# Reading a nanobody interface, edit by edit

Our starting design is a 122-residue nanobody set against a bacterial polymerase beta nucleotidyltransferase domain-containing protein. Every structure and binding outcome here is computed, and nothing has been measured.

Target: MTTEQQIVATFLPFAPEKIILFGSQAHGGNDEFSDIDLIIVYKTEKRFMDRLRDLYMAWNFSKAVDILAYTPDEFNMMIRENPFIQDAVANGKTLYARPH

Starting design: QVQLQESGGGLVQAGGSLRLSCAASGRTDNIYMVGWFRQAPGKEREFVAAVNLFIGTTYNADSVKGRFTISRDNAKNTVSLQMNSLKPEDTAVYYCAARAVDEEKFTKSFYWGQGTQVTVSS

Backbone model:
Amino acid sequence: MTTEQQIVATFLPFAPEKIILFGSQAHGGNDEFSDIDLIIVYKTEKRFMDRLRDLYMAWNFSKAVDILAYTPDEFNMMIRENPFIQDAVANGKTLYARPH
Amino acid sequence: QVQLQESGGGLVQAGGSLRLSCAASGRTDNIYMVGWFRQAPGKEREFVAAVNLFIGTTYNADSVKGRFTISRDNAKNTVSLQMNSLKPEDTAVYYCAARAVDEEKFTKSFYWGQGTQVTVSS
């Protein structure tokens, strides 16, 4: 199983709308703890930090990962307003998108 | 919003040990990752070790695997780096670093300590 397949399989139980791989594989970073940077978009009522806790608890591989977890509404706002997220989406790789 | 203070650096002979500590103060409840970087003279800063505070998983750079152990102290605001079998190549300024969630901006912030000198003599 490839790393990308492992990522999708790990987070699919959260019923994501979208999973995007970005960051260090596309851009170098000397202030990062992680080898893998992800945006995960899914419906949730949890606080931003509590989402991260849930998603990290599902991560069971030795590779370091860093996760940004947005609801669909938050993600739409971030891609309109946040240059870092705009860049991550433009230059990142969509690993999963929910069918219509 | 977060201040990090390193301690425990010093001069040690090759083969010896040191234990570095990093104390966090300020708004520490959103910190989820703490680690260590180092920078030798004339070199770029490099990752050494980190711990994910949610799940307890630790990560080490290959150059220090088996020799350095990162751990979280019982105080919960302190992270330590046990450095064994030290080599002259380990000589550097060691920086504590922390990654925290920014709930207001839906982003993350990265904080650095001031650094502590470790010198390993032959």
């Amino acid at each position: 199983m490839t790393t990308e397949q492992q990522i999708v399989a790990t987070f699919l139980p959260f019923a994501p709308e979208k999973i995007i791989l970005f960051g260090s594989q596309a851009h170098g970073g000397n202030d990062e703890f992680s080898d893998i940077d992800l945006i995960i978009v899914y419906k949730t009522e949890k606080r931003f930090m509590d989402r991260l806790r849930d998603l990290y608890m599902a991560w069971n591989f030795s590779k370091a990962v860093d996760i940004l977890a947005y609801t669909p509404d938050e993600f739409n706002m971030m891609i309109r307003e946040n240059p870092f997220i705009q860049d991550a989406v433009a230059n990142g790789k969509t690993l999963y998108a929910r069918p219509h | 919003q977060v201040q990090l203070q390193e301690s425990g650096g010093g001069l040690v002979q090759a083969g010896g040990s040191l234990r570095l500590s990093c104390a966090a103060s300020g708004r520490t409840d959103n910190i989820y990752m703490v680690g260590w970087f180092r920078q030798a003279p004339g070199k770029e800063r490099e990752f050494v070790a980190a711990v994910n505070l949610f799940i307890g998983t630790t990560y080490n750079a290959d150059s220090v695997k088996g020799r350095f152990t990162i751990s979280r102290d019982n105080a919960k605001n302190t992270v330590s780096l046990q450095m064994n079998s030290l080599k002259p190549e380990d000589t550097a300024v060691y920086y504590c670093a922390a990654r925290a969630v920014d709930e207001e901006k839906f982003t993350k912030s990265f904080y650095w300590g001031q650094g502590t000198q470790v010198t390993v003599s032959s």

Numbering runs sequentially along each chain, without an antibody scheme. The binder's CDR2 lays F54 and I55 against the target's helical stretch from M49 to M57. In CDR3, R99 and K108 pair with target D66, E103 pairs with target R47, and F106 rests on target F48, Y70, E74 and M77. Several binder side chains surround the target's loop residue F33.

All edits are to the binder. Each trial is compared with the reference, the best design so far.

## F54L and R99K

Where do F54L and R99K belong: stronger binder, weaker binder or no change? Stronger, by prediction, and this becomes the reference.

In CDR2, leucine covers target M49, L52, R53 and Y56 just as phenylalanine did, so the ring seems dispensable. In CDR3, lysine keeps the salt bridges to target E32 and D66 and adds packing against D66. We cannot credit either edit alone.

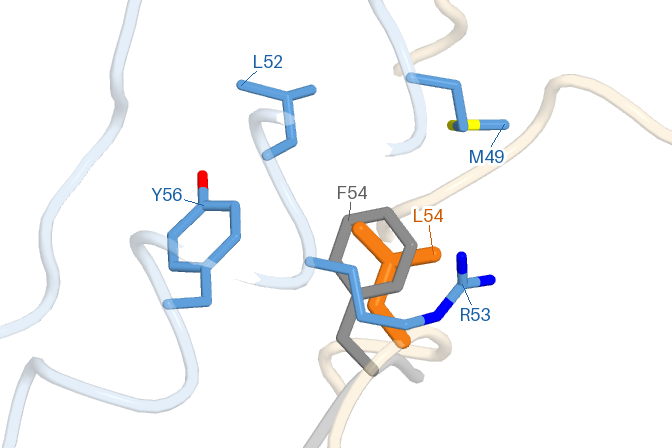
F54L beside target M49, L52, R53 and Y56, with the old side chain gray, the new one orange and target residues blue. The close-ups each come from a single predicted structure, whose polar contacts are dashed; the text counts only contacts that most of the models share.

## Y32H and N52K

Assume we introduce Y32H and N52K: is binding predicted to drop? Yes, it is, so the reference stays.

In CDR1, histidine touches target L52 but gives up tyrosine's packing on Y56 and hydrogen bond to D66. Binder K52 newly reaches target Y56 and the V65 backbone, apparently without compensating. Binder K99 also loses its salt bridge to target E32.

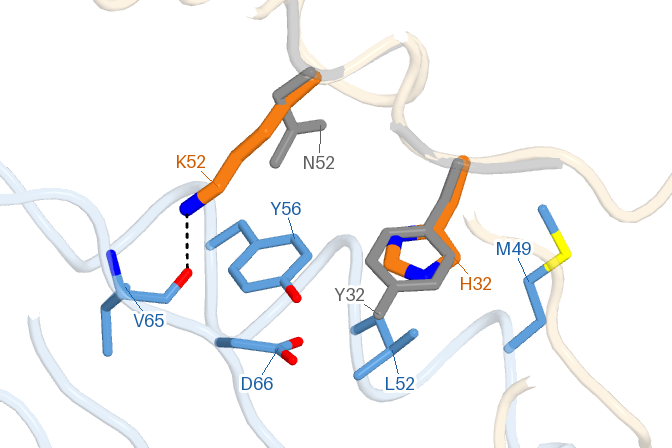
Y32H and N52K with target M49, L52, Y56, V65 and D66.

## L54H and F106V

Can we order L54H with F106V without fear of losing binding? No, predicted binding falls sharply, and we keep neither.

The more polar histidine loses target L52 and Y56. Valine keeps the backbone hydrogen bond to target Y70 but no longer reaches E74 or M77. Thinner packing at both sites is a plausible cause.

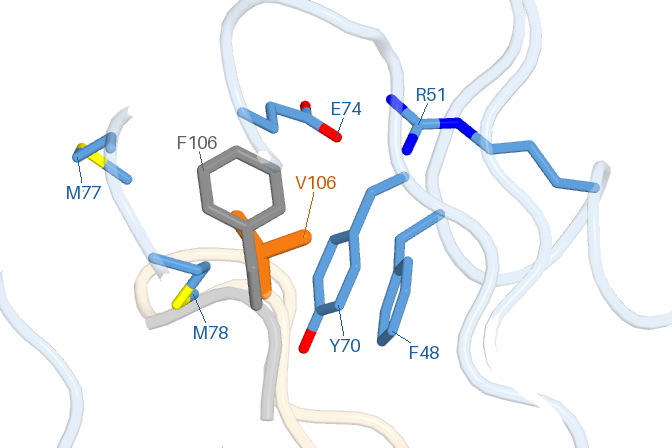
F106V with target F48, R51, Y70, E74, M77 and M78.

## D102N and F106H

With D102N and F106H, would the binder hold on more firmly? No, about as firmly in the model, so the reference stands.

Binder position 102 only grazes target F48, charged or not. Histidine at 106 keeps target F48, Y70 and E74, losing M77 but hydrogen-bonding to E74. This site seems to accept a polar ring.

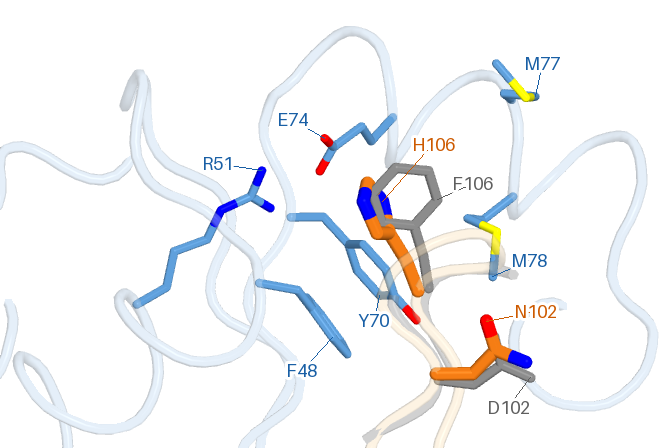
F106H and D102N with target F48, R51, Y70, E74, M77 and M78.

## A50V and E103Q

Do A50V and E103Q count as stronger, weaker or no change? No change is predicted, and neither is kept.

Valine in CDR2 meets target F33 as alanine did. Glutamine loses the salt bridge to target R47 and the hydrogen bonds to the F48 and M49 backbone. Fresh packing by binder M33 and Y59 may offset this, or those bonds may be worth less than they look.

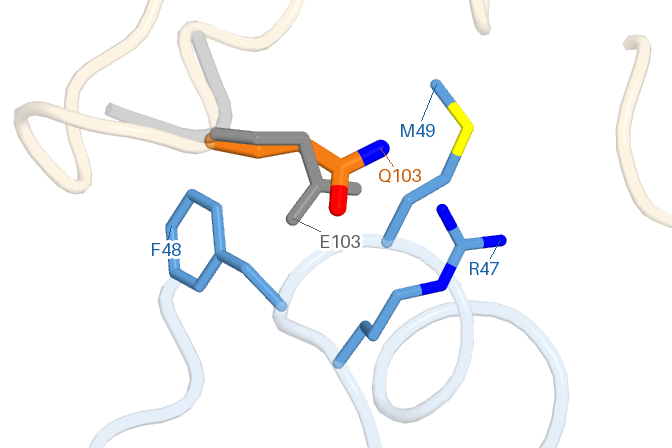
E103Q with target R47, F48 and M49.

## L54W and F110N

Suppose we make L54W and F110N: is binding predicted to drop? No, it stays level, and the reference is unchanged.

Tryptophan covers the same target residues as leucine, so its extra bulk finds no new partner. Asparagine in CDR3 abandons target D31 and F33 with no evident net cost.

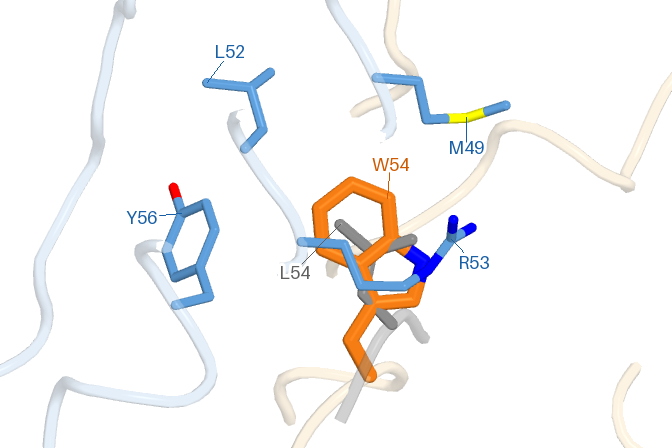
L54W with target M49, L52, R53 and Y56.

## T57R and F106L

Is it safe to order T57R with F106L? Yes, predicted binding improves, and both enter the reference.

Threonine in CDR2 had no lasting contact, whereas the long arginine hydrogen-bonds to the backbone of target Y56 and W59. Leucine at 106 retains target F48, Y70 and E74 and trades M77 for M78. The new bonds offer a likely explanation, though the edits are not separated.

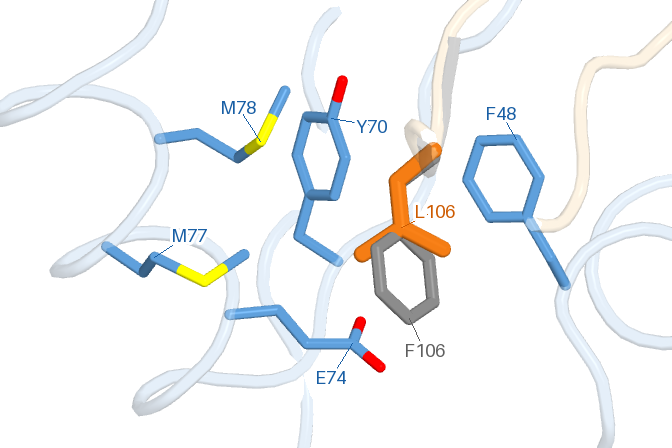
F106L with target F48, Y70, E74, M77 and M78.

## V34A and V101A

Would V34A and V101A give a firmer hold? No, the computed hold is about the same, and we leave them behind.

Binder position 34 hardly meets target F33 in either form. Alanine at 101 still packs against target F48 and M49, suggesting that a small side chain suffices.

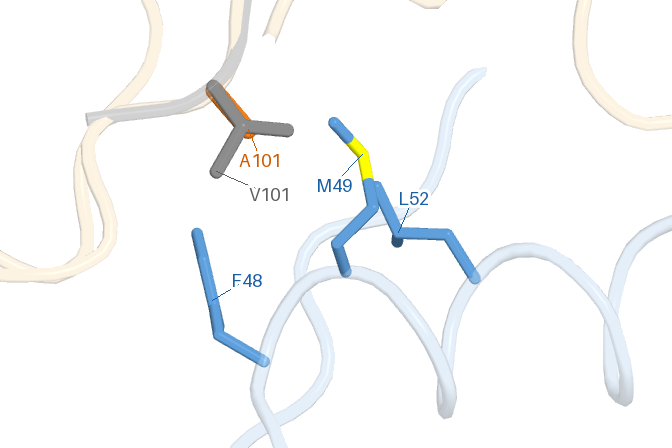
V101A with target F48, M49 and L52.

## M33R and K105L

Which bin takes M33R and K105L: stronger, weaker or no change? The prediction is no change, so the reference remains.

Arginine in CDR1 keeps methionine's packing on target F33 and adds a salt bridge to target D35, as does binder K99. Position 105 merely brushes target M78 either way. Extra charge pairs need not help, perhaps because charged groups must shed water to form them.

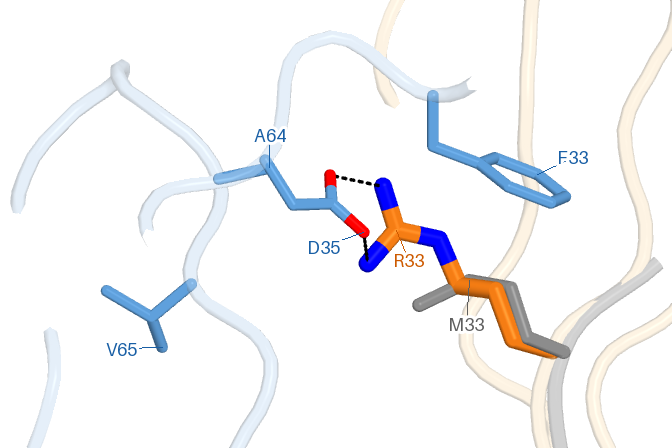
M33R with target F33, D35, A64 and V65.

## A98D and F110N

If we introduce A98D and F110N, is binding predicted to fall? No, it holds level, and neither carries forward.

Binder position 98 remains at the fringe of target F33. Asparagine again gives up packing on target D31 and F33, while framework R45 gains a salt bridge to target E32. Two level results suggest that binder F110 is replaceable.

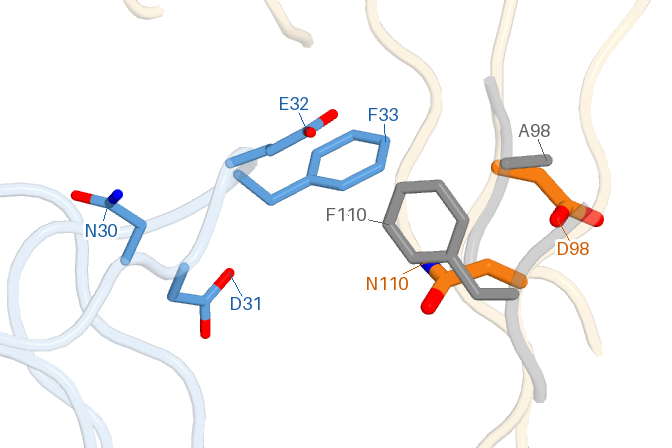
F110N and A98D with target N30, D31, E32 and F33.

## M33K and K108V

Can we order M33K and K108V without worrying about binding? Yes, it is predicted to improve, giving us a new reference.

Lysine at 33 still packs on target F33, and now also packs on and hydrogen-bonds to Y56, bonds to the V65 backbone and pairs with D66. Valine at 108 keeps target L68 but surrenders the D66 salt bridge and the bond to the I67 backbone. Binder Y32 also releases D66.

In effect, a charge serving target D66 moves from CDR3 to CDR1. Arginine at 33 paired with D35 instead, so placement may matter more than charge alone, although that design still had K108.

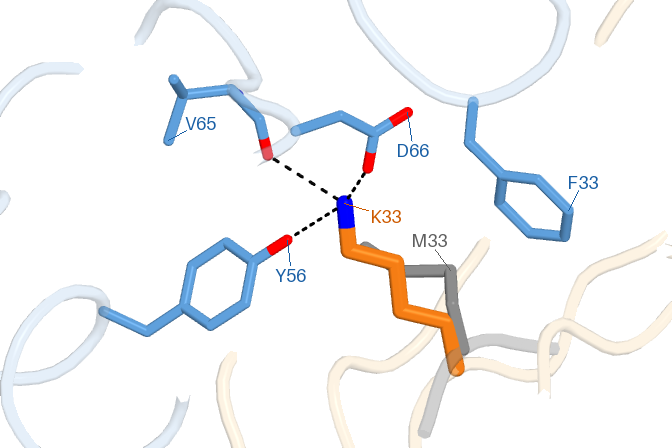
M33K with target F33, Y56, V65 and D66.

## N30Y and N52P

Would the binder grip more firmly with N30Y and N52P? No, far less firmly by prediction, and both are dropped.

Tyrosine in CDR1 loses asparagine's packing on target M49. Proline loses only a faint touch on target Y56, but its rigid backbone may reshape CDR2. Binder K33 and L54 both lose Y56, so the damage seems to spread beyond the edited positions.

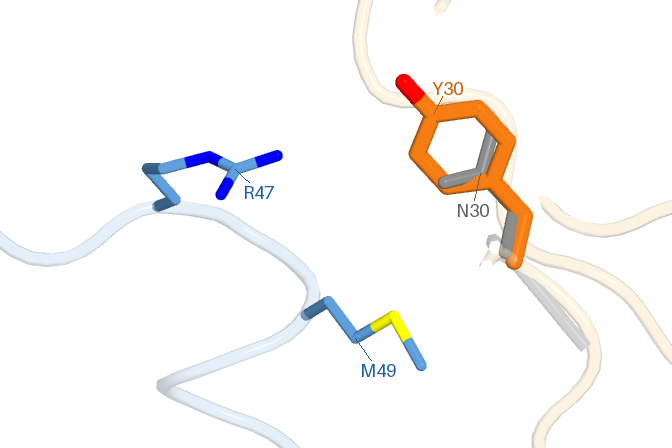
N30Y with target R47 and M49.

## K99Y and L106W

How do we sort K99Y and L106W: stronger, weaker or no change? Weaker, in the model, so the reference holds.

Tyrosine packs on target F33 and D66 but cannot form lysine's salt bridge. Tryptophan keeps leucine's contacts and adds target M77. The lost charge is the clearer suspect, though tryptophan's bulk may contribute.

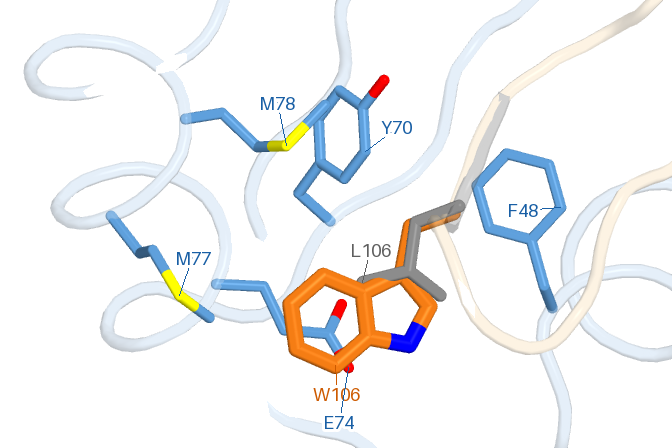
L106W with target F48, Y70, E74, M77 and M78.

## I55F and V108A

Assume I55F and V108A go in: is binding predicted to drop? Yes, and we keep neither.

Phenylalanine meets target Y56 and M57 as isoleucine did. Alanine appears too short to reach target L68, which may explain the decline, even though binder R57 gains a bond to the target's F61 backbone.

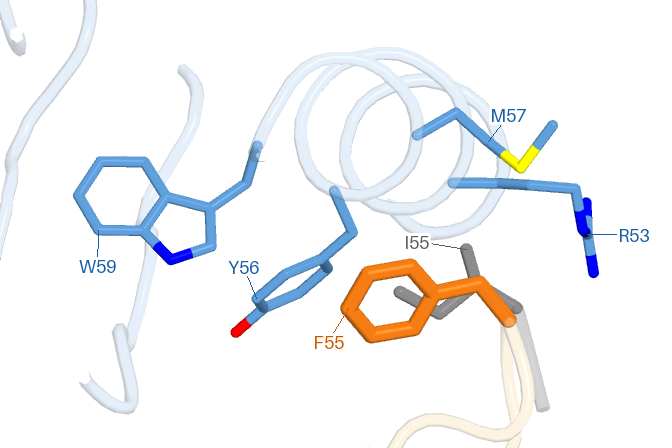
I55F with target R53, Y56, M57 and W59.

## R57Y and A97L

Could we order R57Y and A97L with no worry about binding? No, predicted binding drops, and the reference stays.

Tyrosine only skims target W59, losing arginine's hydrogen bond to its backbone. Leucine in CDR3, though larger than alanine, loses contact with target F33. Binder K33 also loses its hydrogen bond to target Y56, and any of these losses could matter.

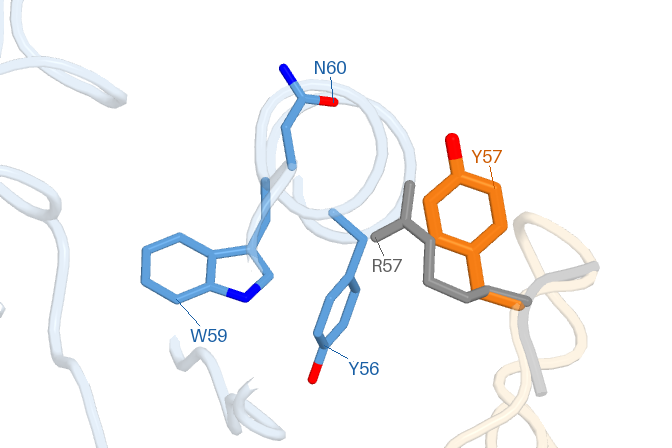
R57Y with target Y56, W59 and N60.

## Y32W and V101L

Had we made Y32W and V101L, would the hold be firmer? No, it is predicted to be much weaker, so both are set aside.

Tryptophan keeps target Y56 but loses L52, which leucine at 101 now touches alongside F48 and M49. Binder K33 loses Y56 altogether. Two enlarged side chains near each other may crowd this patch.

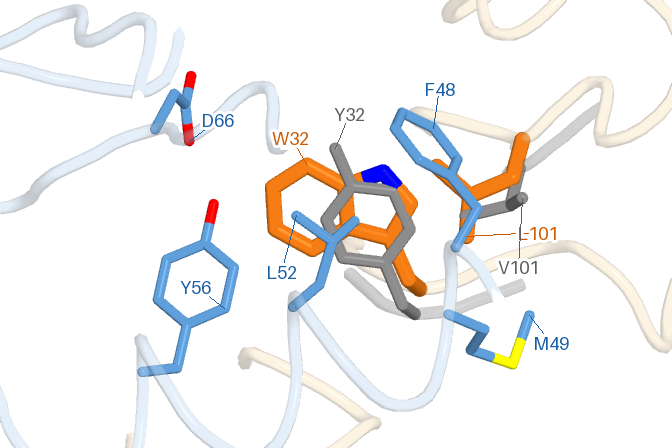
V101L and Y32W with target F48, M49, L52, Y56 and D66.

## What this target wants from a binder

The best design carries M33K, F54L, T57R, K99 in place of R99, F106L and K108V. Its interface is modelled with confidence, and its predicted binding is far better than the start's.

Final design: QVQLQESGGGLVQAGGSLRLSCAASGRTDNIYKVGWFRQAPGKEREFVAAVNLLIGRTYNADSVKGRFTISRDNAKNTVSLQMNSLKPEDTAVYYCAAKAVDEEKLTVSFYWGQGTQVTVSS

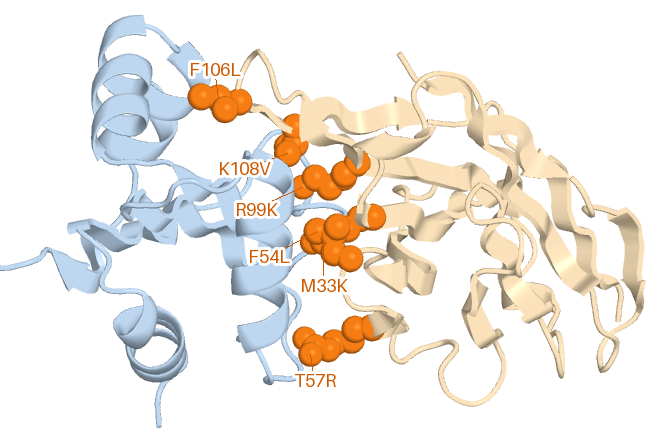
The final complex, with the target pale blue, the binder pale orange and side chains that differ from the start as orange spheres.

Since edits came in pairs, preferences at single positions remain inferences. The predictions favor lysines at binder 33 and 99, both packing on target F33 and pairing with D66, and arginine at 57 reaching the target's W59 backbone.

They also favor moderate hydrophobic side chains: leucine at 54 and isoleucine at 55 on the helix bearing target Y56, leucine at 106 against target F48, Y70 and E74, and valine at 108 on target L68. Tyrosine suits binder 32, and a small residue suits 101. Binder 103 and 110 appear more forgiving.

The predictions disfavor pairs of edits that shorten 106 to valine or 108 to alanine, remove the charge at 57 or 99, put proline at 52, or enlarge 32 and 101 together. Above all, they favor keeping target Y56 covered, since in every steep predicted decline a binder side chain loses its packing there.